# Side-chain substitutions in a minibinder against a cysteine metabolism repressor

The binding site on this cysteine metabolism repressor from Bacillota mixes lysine and arginine with small polar residues and exposed tyrosine. A binder has to displace water from these groups and offer suitable partners in return. The structures and binding effects described here are model predictions, which experiments might not reproduce.

Target sequence: MKISTKGRYAVRFLVDLAEHKKDGFIALKDVAERQNISKKYLEQIVPLLNKSGILKANRGYQGGYMLAKDPKELTICEILKITEGSIAPVSCLDFEPIQCERAEECSTLYIWQGLYKVITDYLDGITIQDVVDREAENSYDNYMI

Starting binder, 68 residues: GSLEEVDQVLQMQEDFQKRVDQNPSLSAEMKERLAQMFEDLLDRHIDDGMSVEEVAAQAQELADEYLQ

Here is the predicted structure of the unmutated complex.
């Protein structure tokens, strides 16, 4: 399983908004310049995030975005589900009730359910604020070198 | 990739997707697979240093295979 560039850049975008929360609405151009991300690519990512309700948008010439949720409550799991559609290790875990396409998949399903739980528990344990806090710690450490 | 090179690859993706969307022979499943295959090329350009020229060559192979 591979996390896409879209998912990774969505996290960087949201971290940037959290770091600049005091500035209000943030223009995509400013995030693009700070993060060294194509503005055109951010324009593909942002609609996914906005549709999910985790952003507020300001319209017009001076438009921009801010977080609609507290970064302490915005988990990596939540973000990746938006950008990846699914983070399940096998496709039958995407359904409720679970659907096995083959009998051998049913007999090993407990393995993939266990993996899915580990993945979701880990990613639900990390918030955007945790990433902000870690980056602040790394900057301090690098500065002392 | 440079940001200019990423923008070139994104333009190639947009052009490729238009051709995919306009092809009446493709199932919805196949359109989704082709979109994912191009997304993988973008990822390789950004992460693995695949050149813009190699992305173009790989995209042409996909077009020859599925869009002719």
């Amino acid at each position: 399983m591979k996390i896409s560039t879209k998912g990774r850049y969505a996290v960087r975008f949201l971290v940037d908004l959290a770091e600049h929360k005091k500035d209000g609405f943030i223009a995509l151009k400013d995030v693009a310049e700070r993060q060294n991300i194509s503005k055109k690519y951010l324009e593909q990512i942002v609609p996914l995030l906005n549709k999910s309700g985790i952003l507020k948008a300001n319209r017009g010439y001076q438009g921009g975005y801010m977080l609609a949720k507290d970064p302490k409550e915005l988990t990596i799991c939540e973000i990746l589900k938006i950008t990846e559609g699914s983070i399940a290790p096998v496709s039958c875990l995407d359904f409720e009730p679970i659907q096995c396409e083959r009998a051998e998949e049913c007999s090993t399903l407990y393995i993939w359910q266990g993996l899915y739980k580990v993945i979701t528990d880990y990613l639900d344990g990390i918030t955007i604020q945790d990433v902000v806090d870690r980056e602040a710690e790394n900057s301090y450490d690098n500065y002392m070198i | 990739g440079s940001l200019e090179e990423v923008d070139q690859v994104l333009q190639m993706q947009e052009d490729f997707q238009k051709r995919v969307d306009q092809n009446p022979s493709l199932s919805a499943e196949m359109k989704e697979r082709l979109a994912q295959m191009f997304e993988d090329l973008l990822d390789r350009h950004i992460d693995d240093g695949m050149s813009v020229e190699e992305v173009a060559a790989q995209a042409q192979e996909l077009a020859d295979e599925y869009l002719q």

On the starting binder's helix 1, Leu3 rests against target Asn36 and Ile37, and Leu10 against target Lys40 and Tyr41. Asp7 hydrogen-bonds to target Ser38, while Gln11 and Glu14 engage target Lys40. On helix 2, Leu42 meets target Tyr41, Asp43 and Ile46 meet target Thr5, and Asp47 pairs with target Arg8.

Each candidate is made from and compared with the template, the best design up to that point.

## The surroundings of target Thr5 and Lys40

With binder Asp43 changed to Glu, the binder is predicted to hold the target more firmly. Asp43 hydrogen-bonds to target Thr5, whereas glutamate bonds to that residue's backbone and also packs against it, plausibly thanks to its extra methylene. Although binder Gln11 loses its hydrogen bond to target Lys40, this candidate becomes the template.

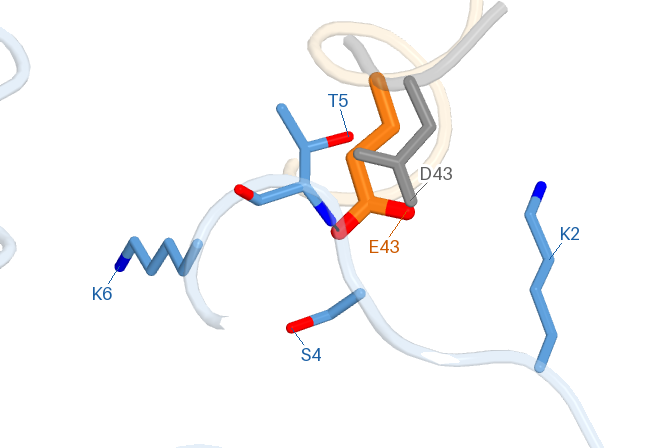
Asp43 to Glu beside target Lys2, Ser4, Thr5 and Lys6, with the old side chain gray, the new one orange and target residues blue. Only one of the repeated predictions is pictured each time, with dashes for its possible hydrogen bonds; the text counts only contacts that most of the models share.

After substitution of Gln11 to Asp, the model suggests tighter binding. Glutamine only grazes target Lys40, while aspartate forms a salt bridge, the likely source of the gain. On helix 2, Glu39 gains a hydrogen bond to target Tyr41, and Glu43 a salt bridge to target Lys2. Asp11 is carried forward.

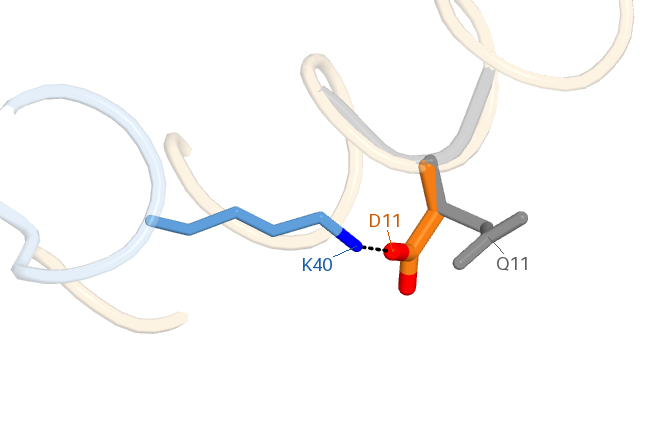
Gln11 to Asp beside target Lys40.

## The contacts around target Tyr41

The Glu39 to Ala variant is predicted to bind more weakly. Glutamate pairs with target Lys6 and hydrogen-bonds to target Tyr41, but a methyl group can do neither and makes no lasting contact. Binder Glu43 also loses its salt bridge to target Lys2.

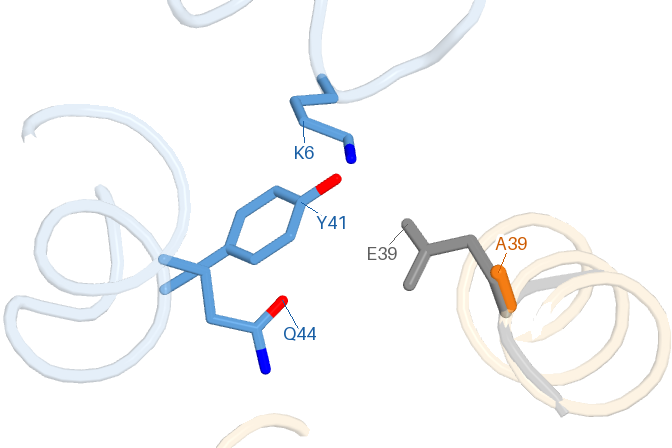
Glu39 to Ala near target Lys6, Tyr41 and Gln44.

With Leu10 changed to Ser, the modelled hold is far less firm. Leucine lies against target Lys40 and Tyr41, and the variant has no reliable placement. Serine is presumably too small and polar to cover the lysine's hydrocarbon stem and the aromatic ring.

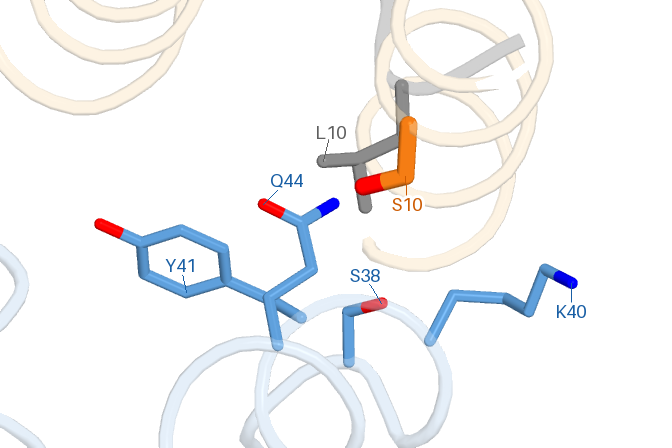
Leu10 to Ser near target Ser38, Lys40, Tyr41 and Gln44.

After Glu39 to Val, binding is expected to be much looser. Like alanine, valine gives up the contacts with target Lys6 and Tyr41, and Glu43 again parts from target Lys2. The contacts do not explain the larger penalty, though valine's poor helix propensity may contribute.

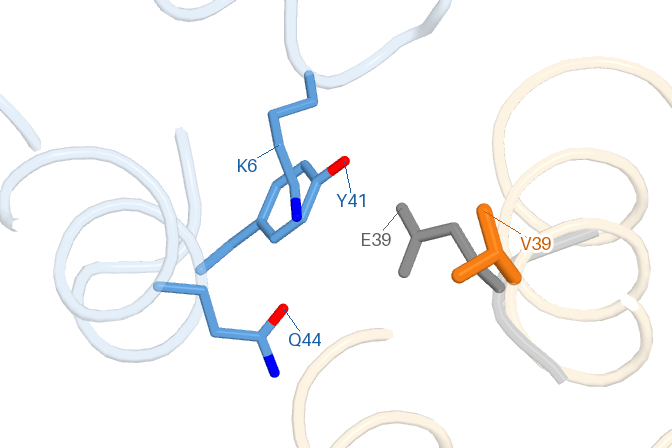
Glu39 to Val near target Lys6, Tyr41 and Gln44.

The variant combining Leu10 to Tyr with Asp47 to Tyr binds far more weakly in the prediction, and its position is uncertain. Tyrosine may fit poorly where leucine meets target Lys40 and Tyr41, and it lacks the charge that pairs Asp47 with target Arg8. Either substitution could be responsible.

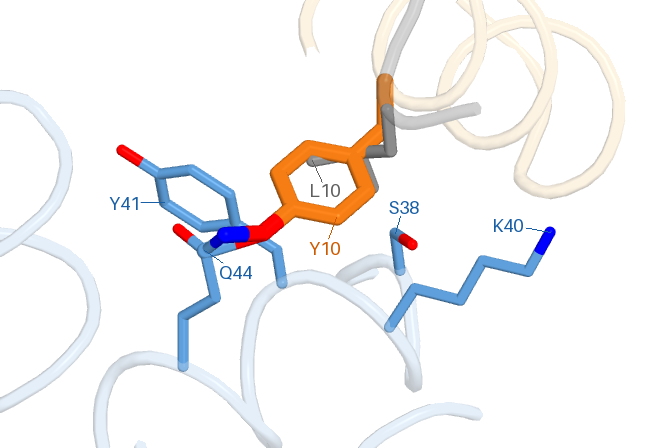
Leu10 to Tyr near target Ser38, Lys40, Tyr41 and Gln44.

## Helix 1 and its neighbors at target Lys40 and Gln44

With Glu14 changed to Ile, the binder is computed to hold the target less firmly. The salt bridge to target Lys40 disappears and isoleucine finds no stable partner, suggesting that this position contributes through charge.

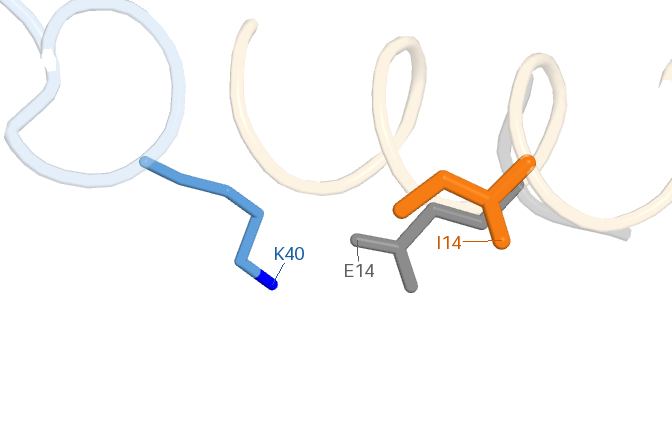
Glu14 to Ile beside target Lys40.

After Gln13 to His, predicted binding is much looser. Glutamine hydrogen-bonds to target Gln44 in the template, but histidine scarcely reaches it, perhaps because a rigid ring positions its polar atoms differently. Binder Glu39 also loses its hydrogen bond to target Tyr41.

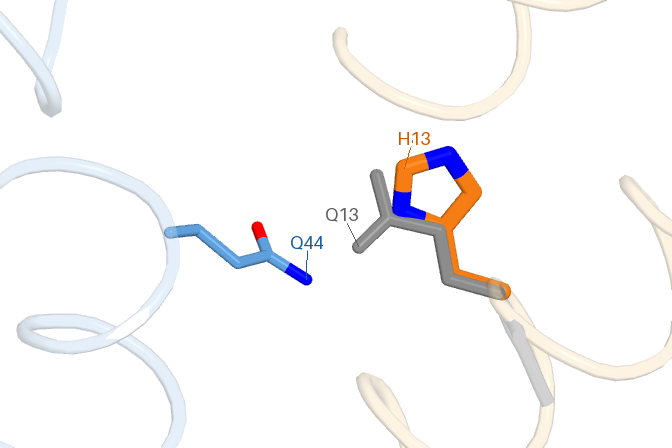
Gln13 to His beside target Gln44.

The candidate pairing Leu10 to Ser with Leu42 to Gly is expected to bind far more weakly and has no dependable pose. It removes leucines that flank target Tyr41, and glycine may also loosen helix 2. Since Ser10 alone carries a large penalty, the effect of Gly42 is unresolved.

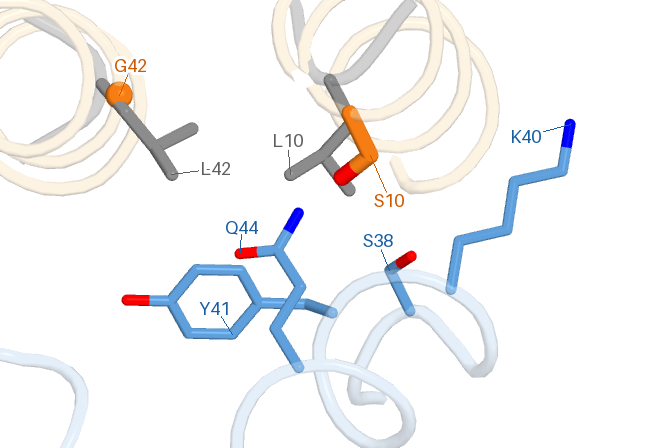
Leu10 to Ser and Leu42 to Gly near target Ser38, Lys40, Tyr41 and Gln44.

## The polar contacts at target Thr5 and Gln44

With Glu43 changed to Arg and Ile46 to Val, the predicted hold is far less firm. Arginine abandons glutamate's contacts with target Lys2, Ser4 and Thr5, possibly through charge repulsion. Valine keeps isoleucine's packing against target Thr5 and Tyr41 and adds a backbone hydrogen bond to the threonine. Despite new contacts elsewhere, binder Asp47 loses its salt bridge to target Arg8, and Glu39 its bond to target Tyr41. Arginine is the likelier cause, but is not tested alone.

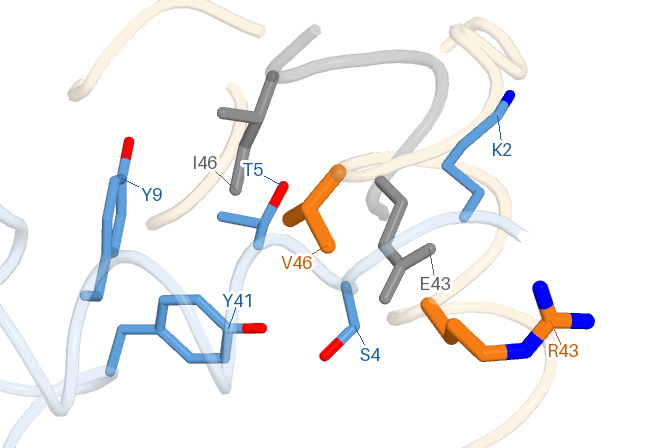
Glu43 to Arg and Ile46 to Val near target Lys2, Ser4, Thr5, Tyr9 and Tyr41.

After Gln13 to Asn, the model indicates much looser binding. Asparagine retains the amide but loses the hydrogen bond to target Gln44, probably because it is a methylene shorter. Alongside the histidine result, this suggests that reach matters as well as polarity.

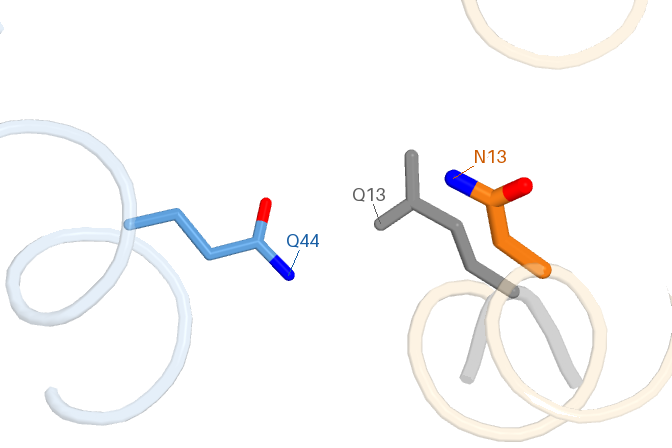
Gln13 to Asn beside target Gln44.

The variant with Glu14 to Lys and Glu43 to Gln is computed to bind far more weakly. Lys14 puts a like charge in place of the salt bridge to target Lys40. Gln43 still touches target Ser4 and bonds to the backbone of target Thr5, but loses the packing on that threonine and the pairing with target Lys2. Reduced charge complementarity is a plausible shared cause.

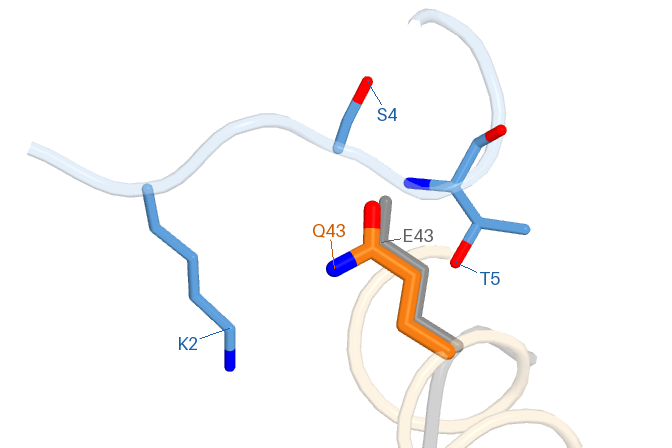
Glu43 to Gln near target Lys2, Ser4 and Thr5.

## The helix 2 face and the helix 1 acids

With Glu39 changed to Trp and Asp47 to His, the binder is predicted to hold far less firmly. Tryptophan trades glutamate's polar bonds for packing against target Lys6, Tyr41 and Gln44. Histidine hydrogen-bonds to target Thr5 and Arg8 without aspartate's salt bridge. Binder Gln13, Glu14 and Glu43 also lose their links to target Gln44, Lys40 and Lys2, respectively. The added packing apparently cannot compensate.

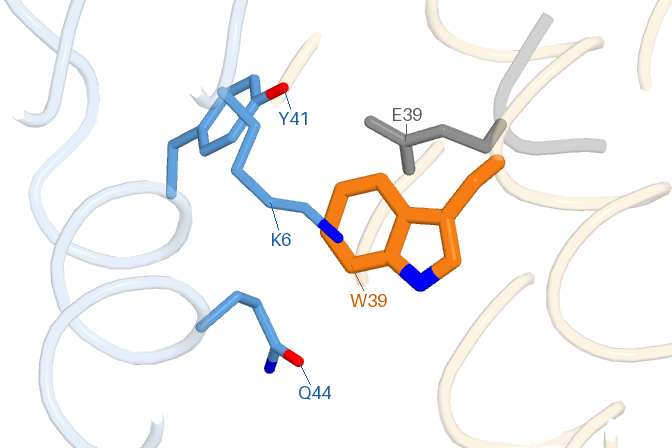
Glu39 to Trp near target Lys6, Tyr41 and Gln44.

After Gln13 to Thr together with Ile46 to Phe, expected binding is much looser and the docking is unreliable. Threonine may fall short of target Gln44, while phenylalanine may crowd isoleucine's place against target Thr5 and Tyr41. Their effects cannot be separated.

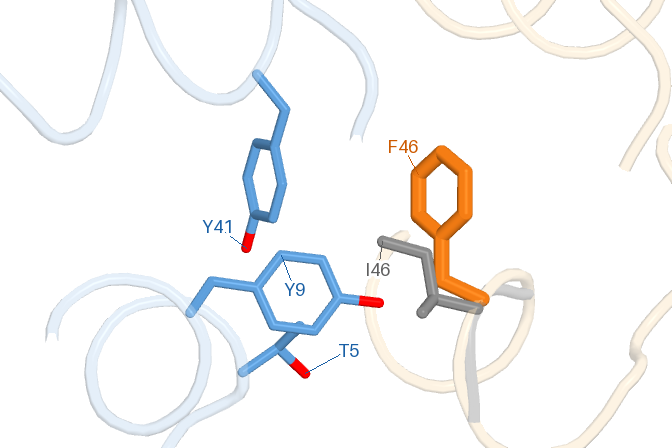
Ile46 to Phe, overlaid on the template's pose, near target Thr5, Tyr9 and Tyr41.

The candidate with Asp11 to Pro and Asp47 to Pro binds far more weakly in the model, with no trustworthy placement. It removes the carboxylates that pair with target Lys40 and Arg8. Proline also lacks a backbone NH and may distort either helix.

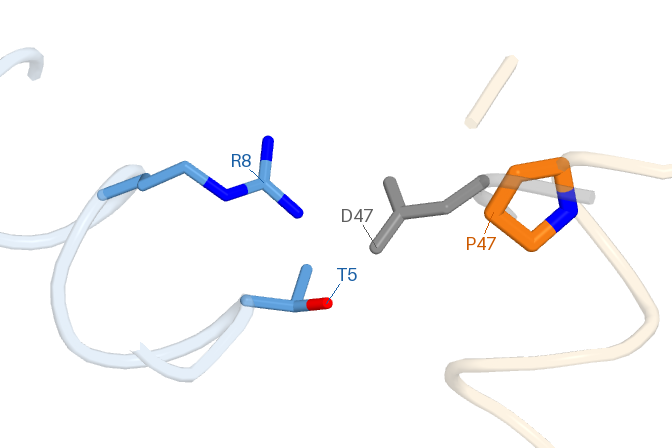
Asp47 to Pro, overlaid on the template's pose, near target Thr5 and Arg8.

With Glu39 changed to Gln and Gln58 to Arg, the binder is predicted to hold more firmly. Gln39 gives up the salt bridge to target Lys6 but keeps the hydrogen bond to target Tyr41 that alanine, valine and tryptophan lack, suggesting that this bond matters more than the charge. Position 58, on helix 3, has no persistent target contact before or after. Binder Asp47 takes over target Lys2 from Glu43, which in turn takes over its hydrogen bond to target Thr5. Neither substitution can be credited alone, and both enter the template.

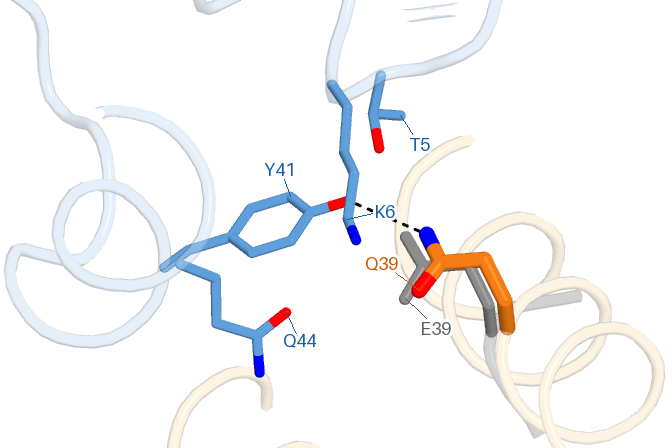
Glu39 to Gln near target Thr5, Lys6, Tyr41 and Gln44.

After Asp7 to Leu together with Asp11 to Lys, predicted binding is much looser and the pose uncertain. Leucine's side chain cannot reproduce the hydrogen bond to target Ser38, and lysine would be expected to repel target Lys40. Either change could account for the loss.

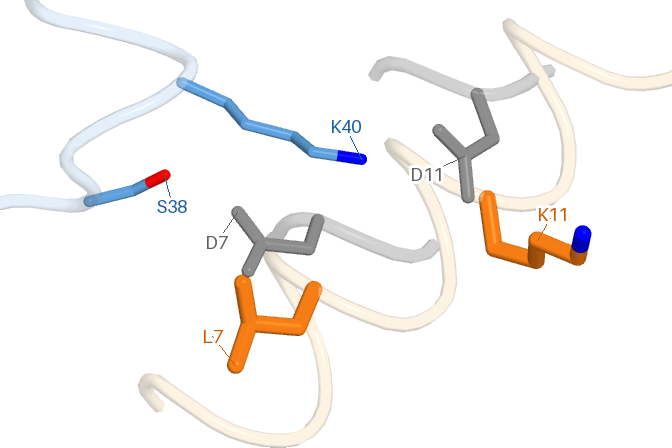
Asp7 to Leu and Asp11 to Lys near target Ser38 and Lys40.

## The overall interface

The best design carries Asp11, Gln39, Glu43 and Arg58. Its interface is modelled with confidence, and its predicted binding is far stronger than that of the starting binder.

Final binder: GSLEEVDQVLDMQEDFQKRVDQNPSLSAEMKERLAQMFQDLLERHIDDGMSVEEVAARAQELADEYLQ

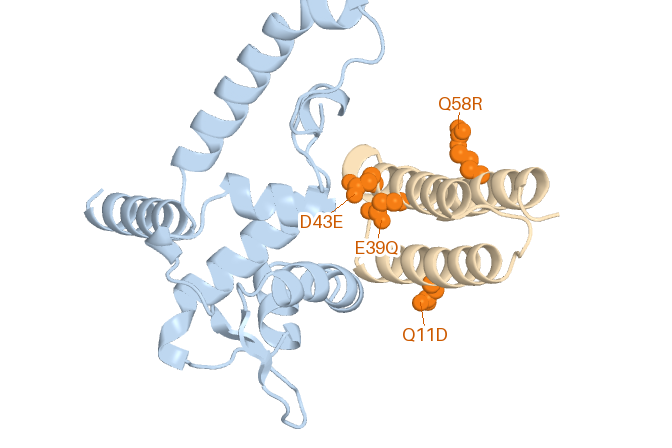
The final complex, with the target pale blue, the binder pale orange and side chains that differ from the start shown as orange spheres.

The predictions favor an aliphatic center bordered by acids and amides. Binder Leu10, Leu42 and Ile46 surround target Tyr41, with the most direct evidence for Leu10, while Leu3 covers target Asn36 and Ile37. Acids suit positions 11 and 14 opposite target Lys40, and glutamate suits position 43 against target Ser4 and Thr5. Position 13 favors glutamine's reach to target Gln44, and position 39 a glutamine or glutamate that hydrogen-bonds to target Tyr41. Asp7 at target Ser38 and Asp47 at target Lys2 and Arg8 appear worth keeping, although they are only replaced alongside other residues.

The predictions disfavor serine at position 10, shorter side chains at 13, and nonpolar ones at 14 or 39. Evidence from paired substitutions also argues against positive charges facing the target's lysines, bulky rings at the interface, and proline or glycine within the contacting helices.